# A minibinder on the helical face of ribosomal protein bL17

The surface that this binder covers on bL17, a protein of the bacterial large ribosomal subunit, is mostly helical, with a hydrophobic patch bordered by lysines and arginines. The binder, a 76-residue miniprotein, meets it mainly through its second helix and the preceding loop. All structures and binding outcomes here come from computation, not from experiment.

Target sequence: MKKLNVNAAHRLSMMRGMAESIIMTEKIETTVAKAKFLRGFVEKIITTAKASGIHPRRQAARHIKSREAMAKLFKELGPRYKDRPGGYTRIIRLGSRQGDGAQICRIELVK

Starting binder: SEERKKIAREAIEVIKEIAERNGVAELFDEEDFNDEMSKEDAMFGLVYLVEVYEIPDDDELAIRAAEVLEKLKKLQ

Folding the sequences together gives this model.
């Protein structure tokens, strides 16, 4: 994203890390807004991982850099959701955070 | 502040336009995406959606996203 600055690069890195955490641990806690942004990304990546071959792996590698996360994505998550058309994640509201009142939730993979 | 809310609404407009173009508008309802949205969440969303949906740098939406992001950075 050439028009955005150093802060954009930092936010992309954080987003990728959060997505990798969802892949590896299958759940994270965050704000509802971030979870909804992440849901779109994570579900797109899992859908990509349901396909075979070099092309889906190259597409996923644009966004997932961890070798461990890539391995789990293609070897476990893709096969797990092969027969599900979508909806691989759910958002569970956990209430408001003290201090700023942010709405907090857990985003997790559906089993 | 009213300025923060105005800029938050600008961010939401861009977020919703990107979402509509990509068929995911239903994810961004007004219950969770209104002018009470935090600066951090707005900045996160602008960066995330432009990257994930691969909006070209010369696209009007990418330019507007960058402009709103700069306004958000100047808020305290």
């Amino acid at each position: 994203m050439k028009k955005l600055n150093v802060n954009a690069a930092h936010r992309l890195s954080m987003m990728r890390g959060m997505a990798e955490s969802i892949i590896m641990t299958e759940k994270i806690e965050t704000t509802v807004a971030k979870a909804k942004f992440l849901r779109g990304f994570v579900e797109k990546i899992i859908t990509t991982a349901k396909a075979s071959g070099i092309h889906p792996r190259r597409q996923a590698a644009r966004h997932i850099k961890s070798r461990e996360a890539m391995a789990k994505l293609f070897k476990e998550l893709g096969p797990r959701y092969k027969d599900r058309p979508g909806g691989y994640t759910r958002i569970i509201r956990l209430g408001s955070r003290q201090g700023d009142g942010a709405q907090i939730c857990r985003i997790e993979l559906v089993k | 502040s009213e300025e923060r809310k105005k800029i938050a609404r600008e961010a939401i407009e861009v977020i919703k336009e990107i979402a509509e173009r990509n068929g995911v508008a239903e994810l961004f309802d007004e219950e969770d995406f209104n002018d009470e949205m935090s600066k951090e969440d707005a900045m996160f969303g602008l960066v995330y959606l432009v990257e994930v949906y691969e909006i070209p740098d010369d696209d009007e939406l990418a330019i507007r996203a960058a402009e709103v992001l700069e306004k958000l950075k100047k808020l305290q």

The target's M15, F37 and F41 form the patch, and its R11, R16, K34, K36, R62 and R93 line the border. Each candidate is made from the running best and compared with it.

## 1. Position 48

Y48->F is predicted to strengthen binding greatly. In the binder's second helix, tyrosine lies against the target's M15, F37 and F41 and hydrogen-bonds to the backbone of the latter two. Phenylalanine gives up those bonds, keeps the packing and also reaches target L38. The site probably suits a wholly nonpolar ring better than one with a hydroxyl to bury. This candidate becomes the running best.

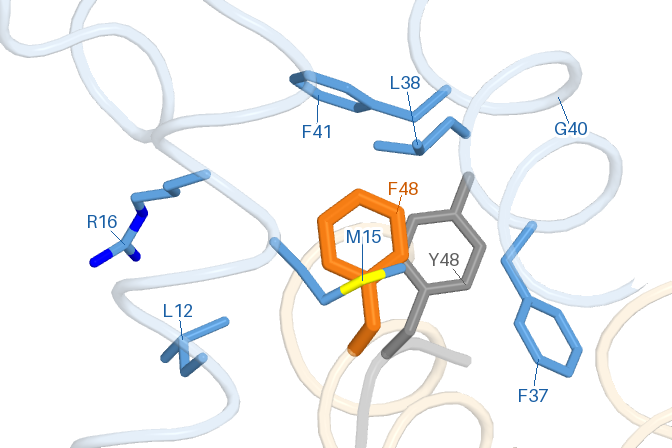
Y48->F near target M15, F37, L38 and F41, with the old side chain gray, the new one orange and target residues blue. These views use one predicted model apiece and draw its polar contacts as dashes; the text counts only contacts that most of the models share.

## 2. Positions 48 and 54

F48->L/E54->Q is expected to reduce affinity sharply. Leucine stays in the patch but falls short of target L38. In the loop after the second helix, glutamine trades a salt bridge with target R62 for a hydrogen bond and loses target H63. Either loss could be responsible.

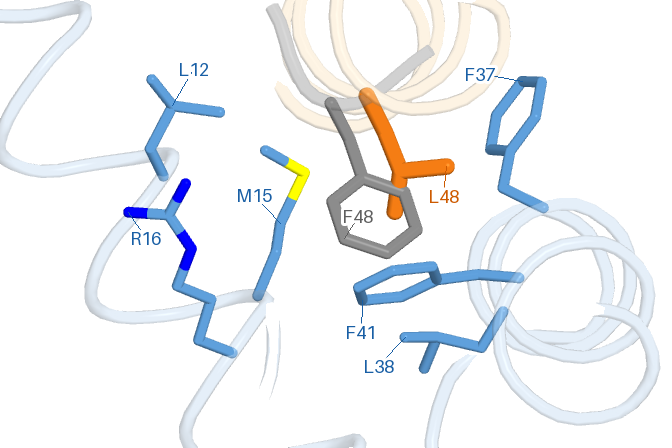
F48->L near target M15, F37, L38 and F41.

## 3. Positions 26 and 47

E26->K/V47->L leaves predicted binding about the same. Loop position 26 has no lasting contact with either charge. On the second helix, leucine at 47 meets the target's R11 and M15 where valine meets A8 and L12, apparently an even exchange. Neither replacement is kept.

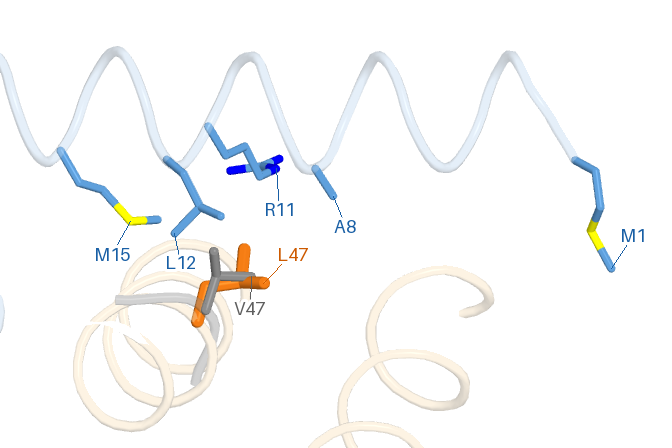
V47->L near target A8, R11, L12 and M15.

## 4. Positions 49 and 51

With L49->H/E51->R, both in the second helix, the binder is predicted to bind far worse. Histidine still touches target F37, though with a more polar side chain. Arginine retains target L12 but forfeits the glutamate's salt bridges to target K2 and R16. Charge repulsion is a plausible cause, but the histidine may contribute.

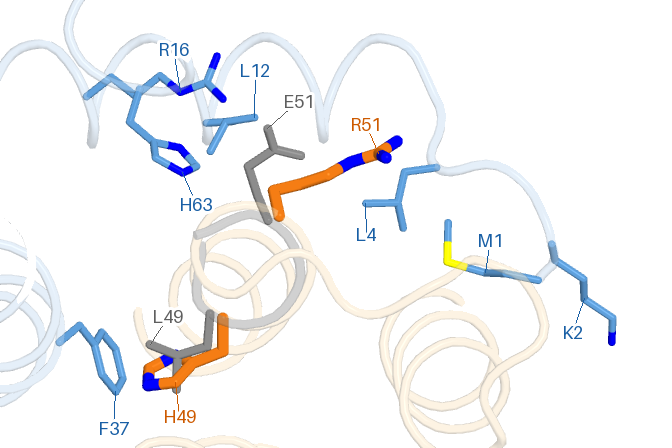
L49->H/E51->R near target K2, L12, R16 and F37.

## 5. Positions 27 and 33

L27->F/F33->I, in the loop before the second helix, is predicted to destabilize the complex severely. The ring at 27 extends beyond target R39 to G40 and E43, while its backbone hydrogen bond moves from target K36 to R39. Isoleucine at 33 keeps target A33 and F37 but loses K36. Together they may loosen the loop's hold on that lysine.

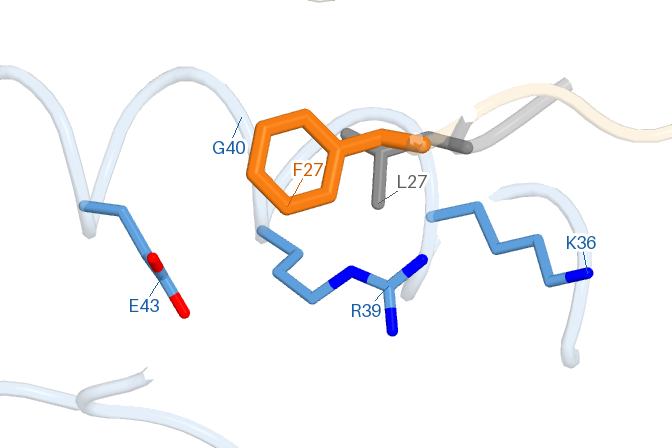
L27->F near target K36, R39, G40 and E43.

## 6. Positions 27 and 32

L27->F/D32->E is predicted to weaken binding. The ring again spreads over target R39, G40 and E43, now without a backbone hydrogen bond. Aspartate at loop position 32 touches target V32 and forms salt bridges with K36 and R93, whereas glutamate merely rests against K36. The charge is unchanged, so its placement may matter, although the two effects cannot be separated.

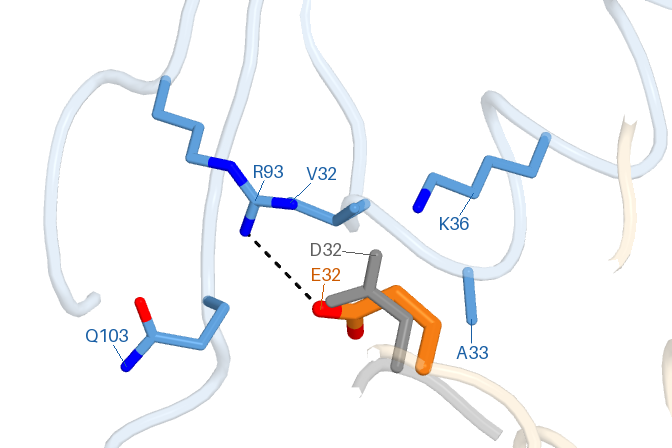
D32->E near target V32, K36 and R93.

## 7. Position 41

For D41->I, a large reduction in affinity is expected. This aspartate, early in the second helix, hydrogen-bonds to target T31, pairs with K34 and touches A33. Isoleucine preserves only the A33 contact, and binder F48 also slips from target L38. The aspartate appears to be a polar anchor for the helix.

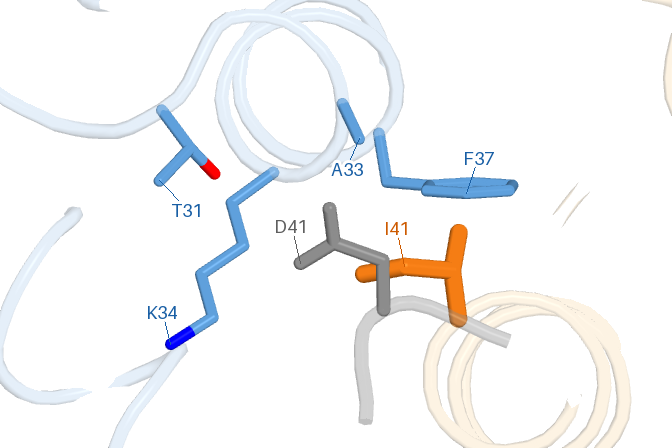
D41->I near target T31, A33 and K34.

## 8. Position 33

F33->M is predicted to bind much worse. Phenylalanine covers the target's A33, K36 and F37, but methionine reaches only F37, and binder L27 loses its hold on target K36 and R39. A broad, rigid ring seems to support the loop in a way that a flexible chain cannot.

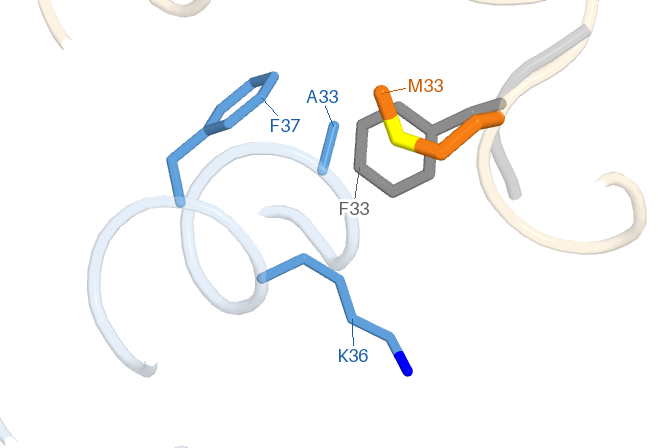
F33->M near target A33, K36 and F37.

## 9. Positions 45 and 51

G45->A/E51->R is predicted to destabilize the complex so much that no reliable bound arrangement emerges. In the running best, this second-helix glycine only grazes target F37, and the glutamate pairs with target K2 and R16. An added methyl might crowd the interface, and the reversed charge might repel, but there are no new contacts to test either idea.

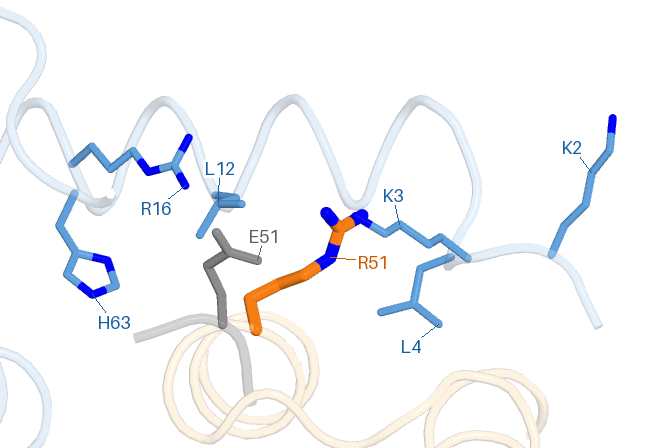
E51->R near target K2, L12 and R16.

## 10. Positions 40 and 44

E40->D/F44->I is expected to enhance affinity. At the start of the second helix, aspartate forms a salt bridge with target K34, where glutamate has no stable partner. Isoleucine keeps the phenylalanine's contacts with target R11, M14, M15 and K34. The new ion pair is a plausible explanation, but a better fit at 44 is also possible. Both replacements enter the running best.

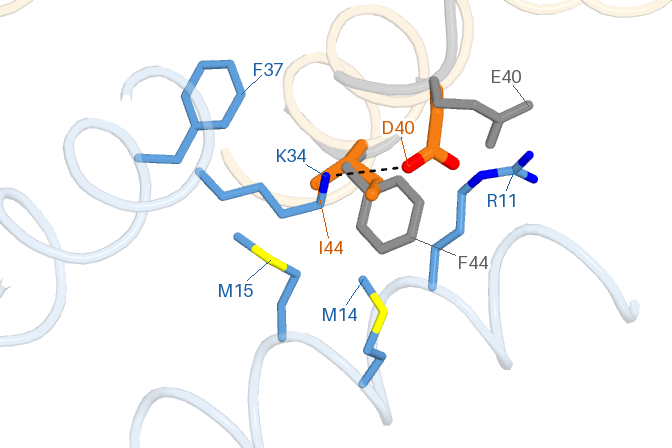
E40->D/F44->I near target R11, M14, M15 and K34.

## 11. Position 48

F48->I is predicted to weaken binding substantially. Isoleucine holds target M15 and picks up L12, but loses F37, L38 and F41. Hydrophobicity alone seems insufficient, since the shorter, branched side chain cannot span the patch as the ring does.

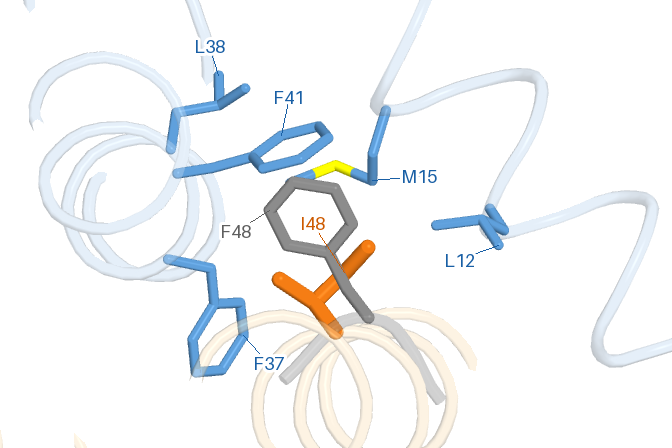
F48->I near target L12, M15, F37, L38 and F41.

## 12. Positions 27 and 54

Predicted affinity hardly moves with L27->I/E54->D. Isoleucine preserves the backbone hydrogen bond to target K36 and the packing against R39. Aspartate preserves the salt bridge to target R62 and the hydrogen bond to H63. With the main interactions conserved, the running best stays.

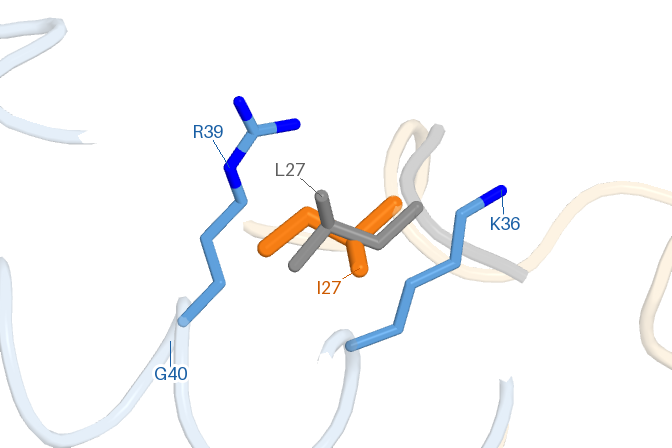
L27->I near target K36 and R39.

## 13. Position 48

A large destabilization of the complex is predicted for F48->E. Glutamate touches target M15 and F37 but loses L38 and F41. It gains a salt bridge to target R16 as binder E51 loses its own. That exchange probably does little to repay placing a charge in the hydrophobic patch.

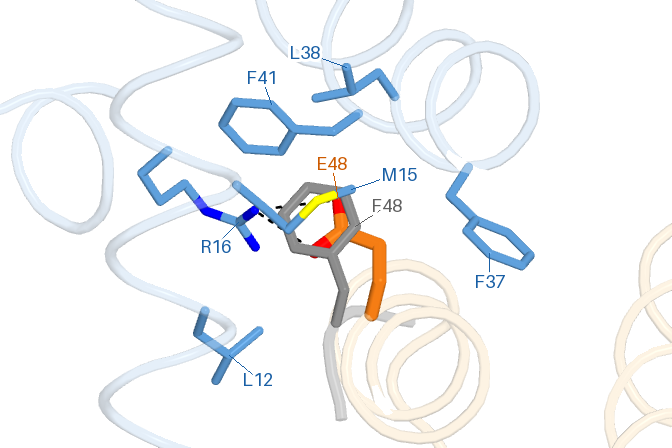
F48->E near target M15, R16, F37, L38 and F41.

## 14. Position 44

I44->Q is predicted to bind about as well as the running best. Glutamine loses target M14, still lies against R11, M15 and K34, and adds a hydrogen bond to R11. This site, between patch and border, apparently accepts polar or nonpolar side chains. Isoleucine is retained.

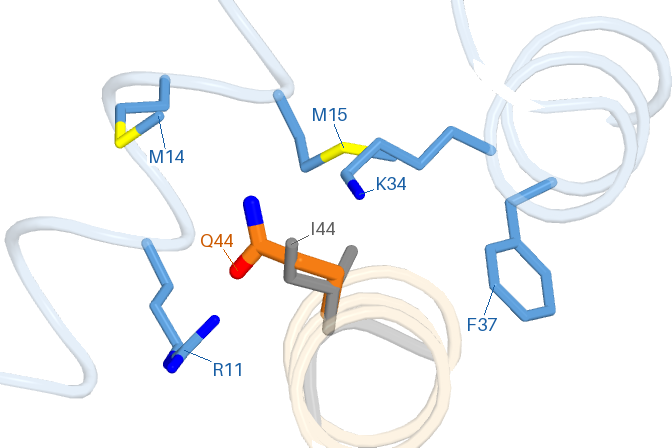
I44->Q near target R11, M14, M15 and K34.

## 15. Positions 31 and 51

No appreciable change in affinity is expected from E31->H/E51->D, and it is not adopted. Either residue at loop position 31 just brushes target R93. Aspartate at 51 maintains the contact with target L12 and the salt bridge to R16, suggesting that charge matters more than length here.

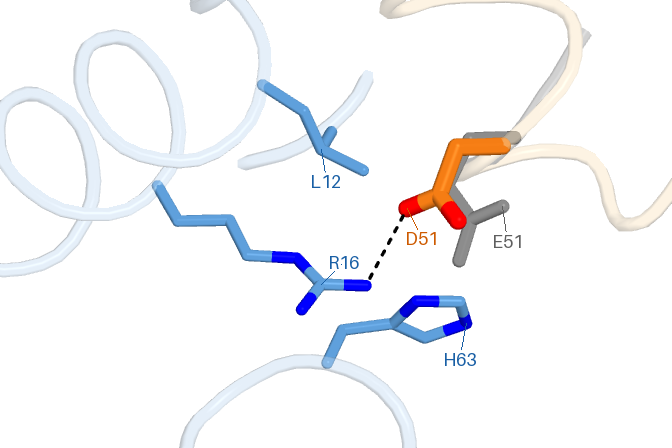
E51->D near target L12 and R16.

## 16. Positions 41 and 47

D41->W/V47->F is predicted to bind far worse, and yields no dependable model of the complex. Tryptophan cannot reproduce the aspartate's polar interactions with target T31 and K34, and phenylalanine adds bulk where valine meets target A8 and L12. The lost anchor fits the result of D41->I, though crowding at either position is possible.

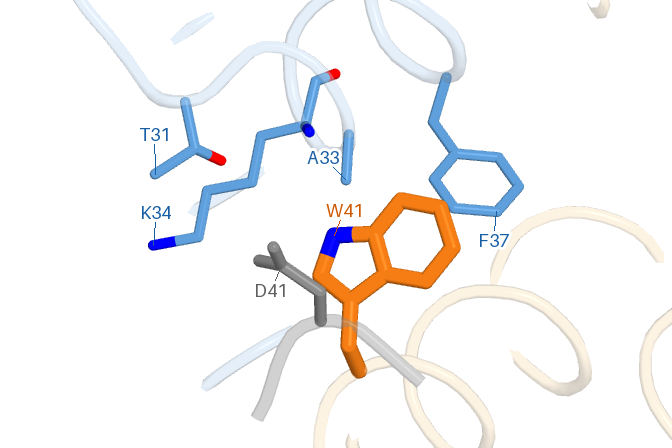
D41->W near target T31, A33 and K34.

## 17. Position 57

D57->N has little effect on predicted binding. The aspartate, in the loop after the second helix, scarcely reaches target K2, and asparagine has no persistent contact. This charge seems dispensable, and the running best is unchanged.

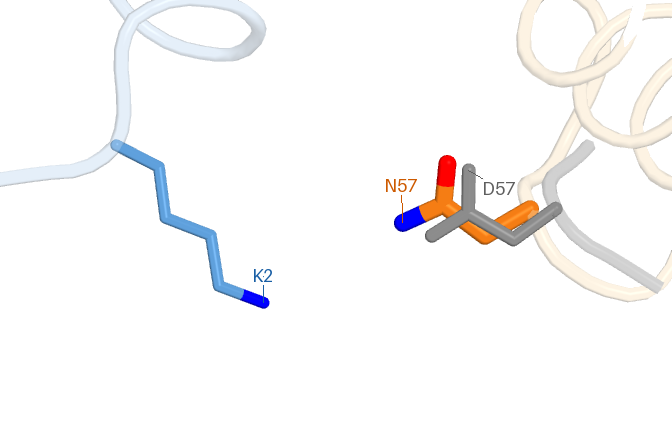
D57->N near target K2.

## 18. Position 28

With F28->Y, the complex is predicted to be about equally stable. Both rings lie against target K36 and F37. Unlike position 48, this loop site seems to accommodate a hydroxyl, but the replacement brings no gain and is not kept.

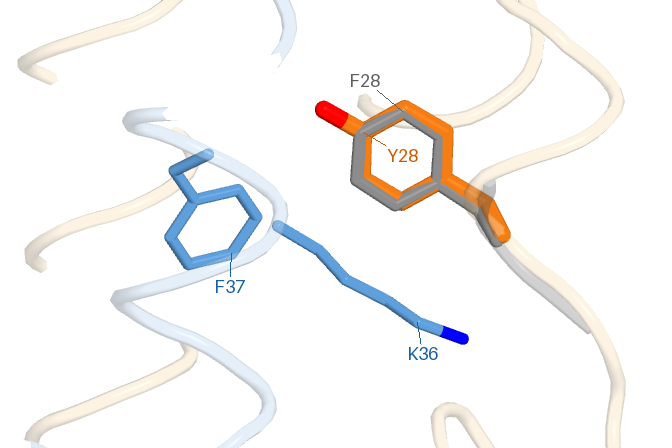
F28->Y near target K36 and F37.

## 19. Positions 32 and 49

D32->E/L49->V is expected to reduce affinity greatly. Glutamate keeps target V32 and R93 but loses the salt bridge to K36, from which binder L27 and F28 also disengage. Valine still touches target F37, though with a smaller side chain. Both candidates with glutamate at 32 lose the K36 salt bridge, which implicates that replacement without isolating it.

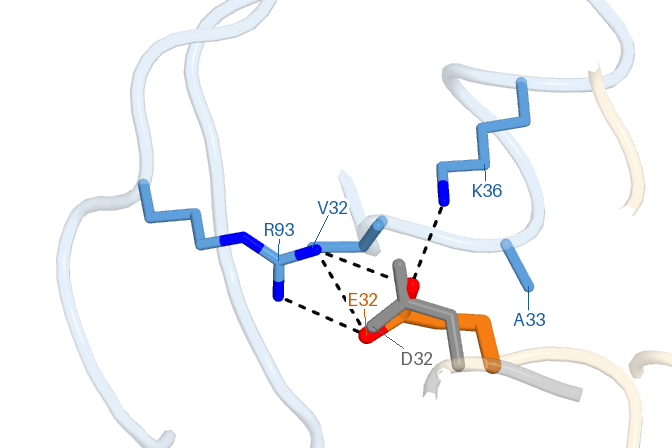
D32->E near target V32, K36 and R93.

## What the target wants

The best design overall is candidate 10, carrying E40->D/F44->I/Y48->F. It is predicted to bind far better than the start, and its interface is modelled with confidence.

Final binder: SEERKKIAREAIEVIKEIAERNGVAELFDEEDFNDEMSKDDAMIGLVFLVEVYEIPDDDELAIRAAEVLEKLKKLQ

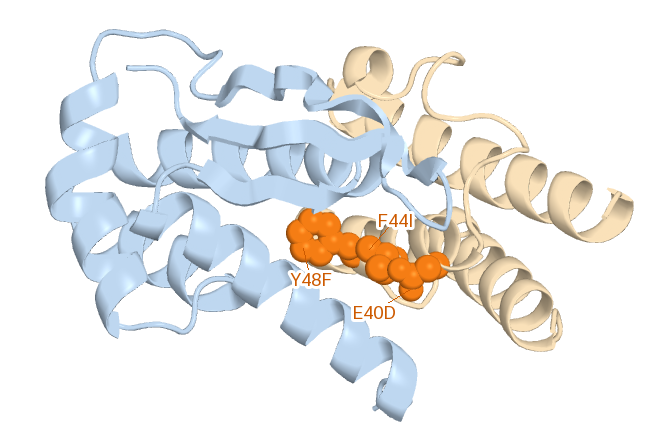
The final complex, with the target pale blue, the binder pale orange and side chains that differ from the start as orange spheres.

The predictions favor phenylalanine at binder position 48, spanning the target's M15, F37, L38 and F41, and another at binder position 33, covering target A33, K36 and F37. Around these rings they favor acids that meet the basic border, most clearly binder D41 against target T31 and K34. Evidence from paired replacements also supports binder D32 against target K36 and R93, D40 against target K34, and either acid at binder positions 51 and 54, facing target R16 and R62 respectively.

There is latitude at binder position 44 for isoleucine or glutamine, at 28 for either phenylalanine or tyrosine, and probably at 27 and 47 for similar aliphatic residues. Binder positions 26, 31 and 57 appear to contribute little.

The predictions disfavor a hydroxyl, a charge or a branched aliphatic side chain at binder position 48, methionine at 33, and a hydrophobic residue at 41. Arginine at 51, glutamate at 32, phenylalanine at 27, and departures from G45 or L49 are also best avoided, although each appears only alongside another replacement.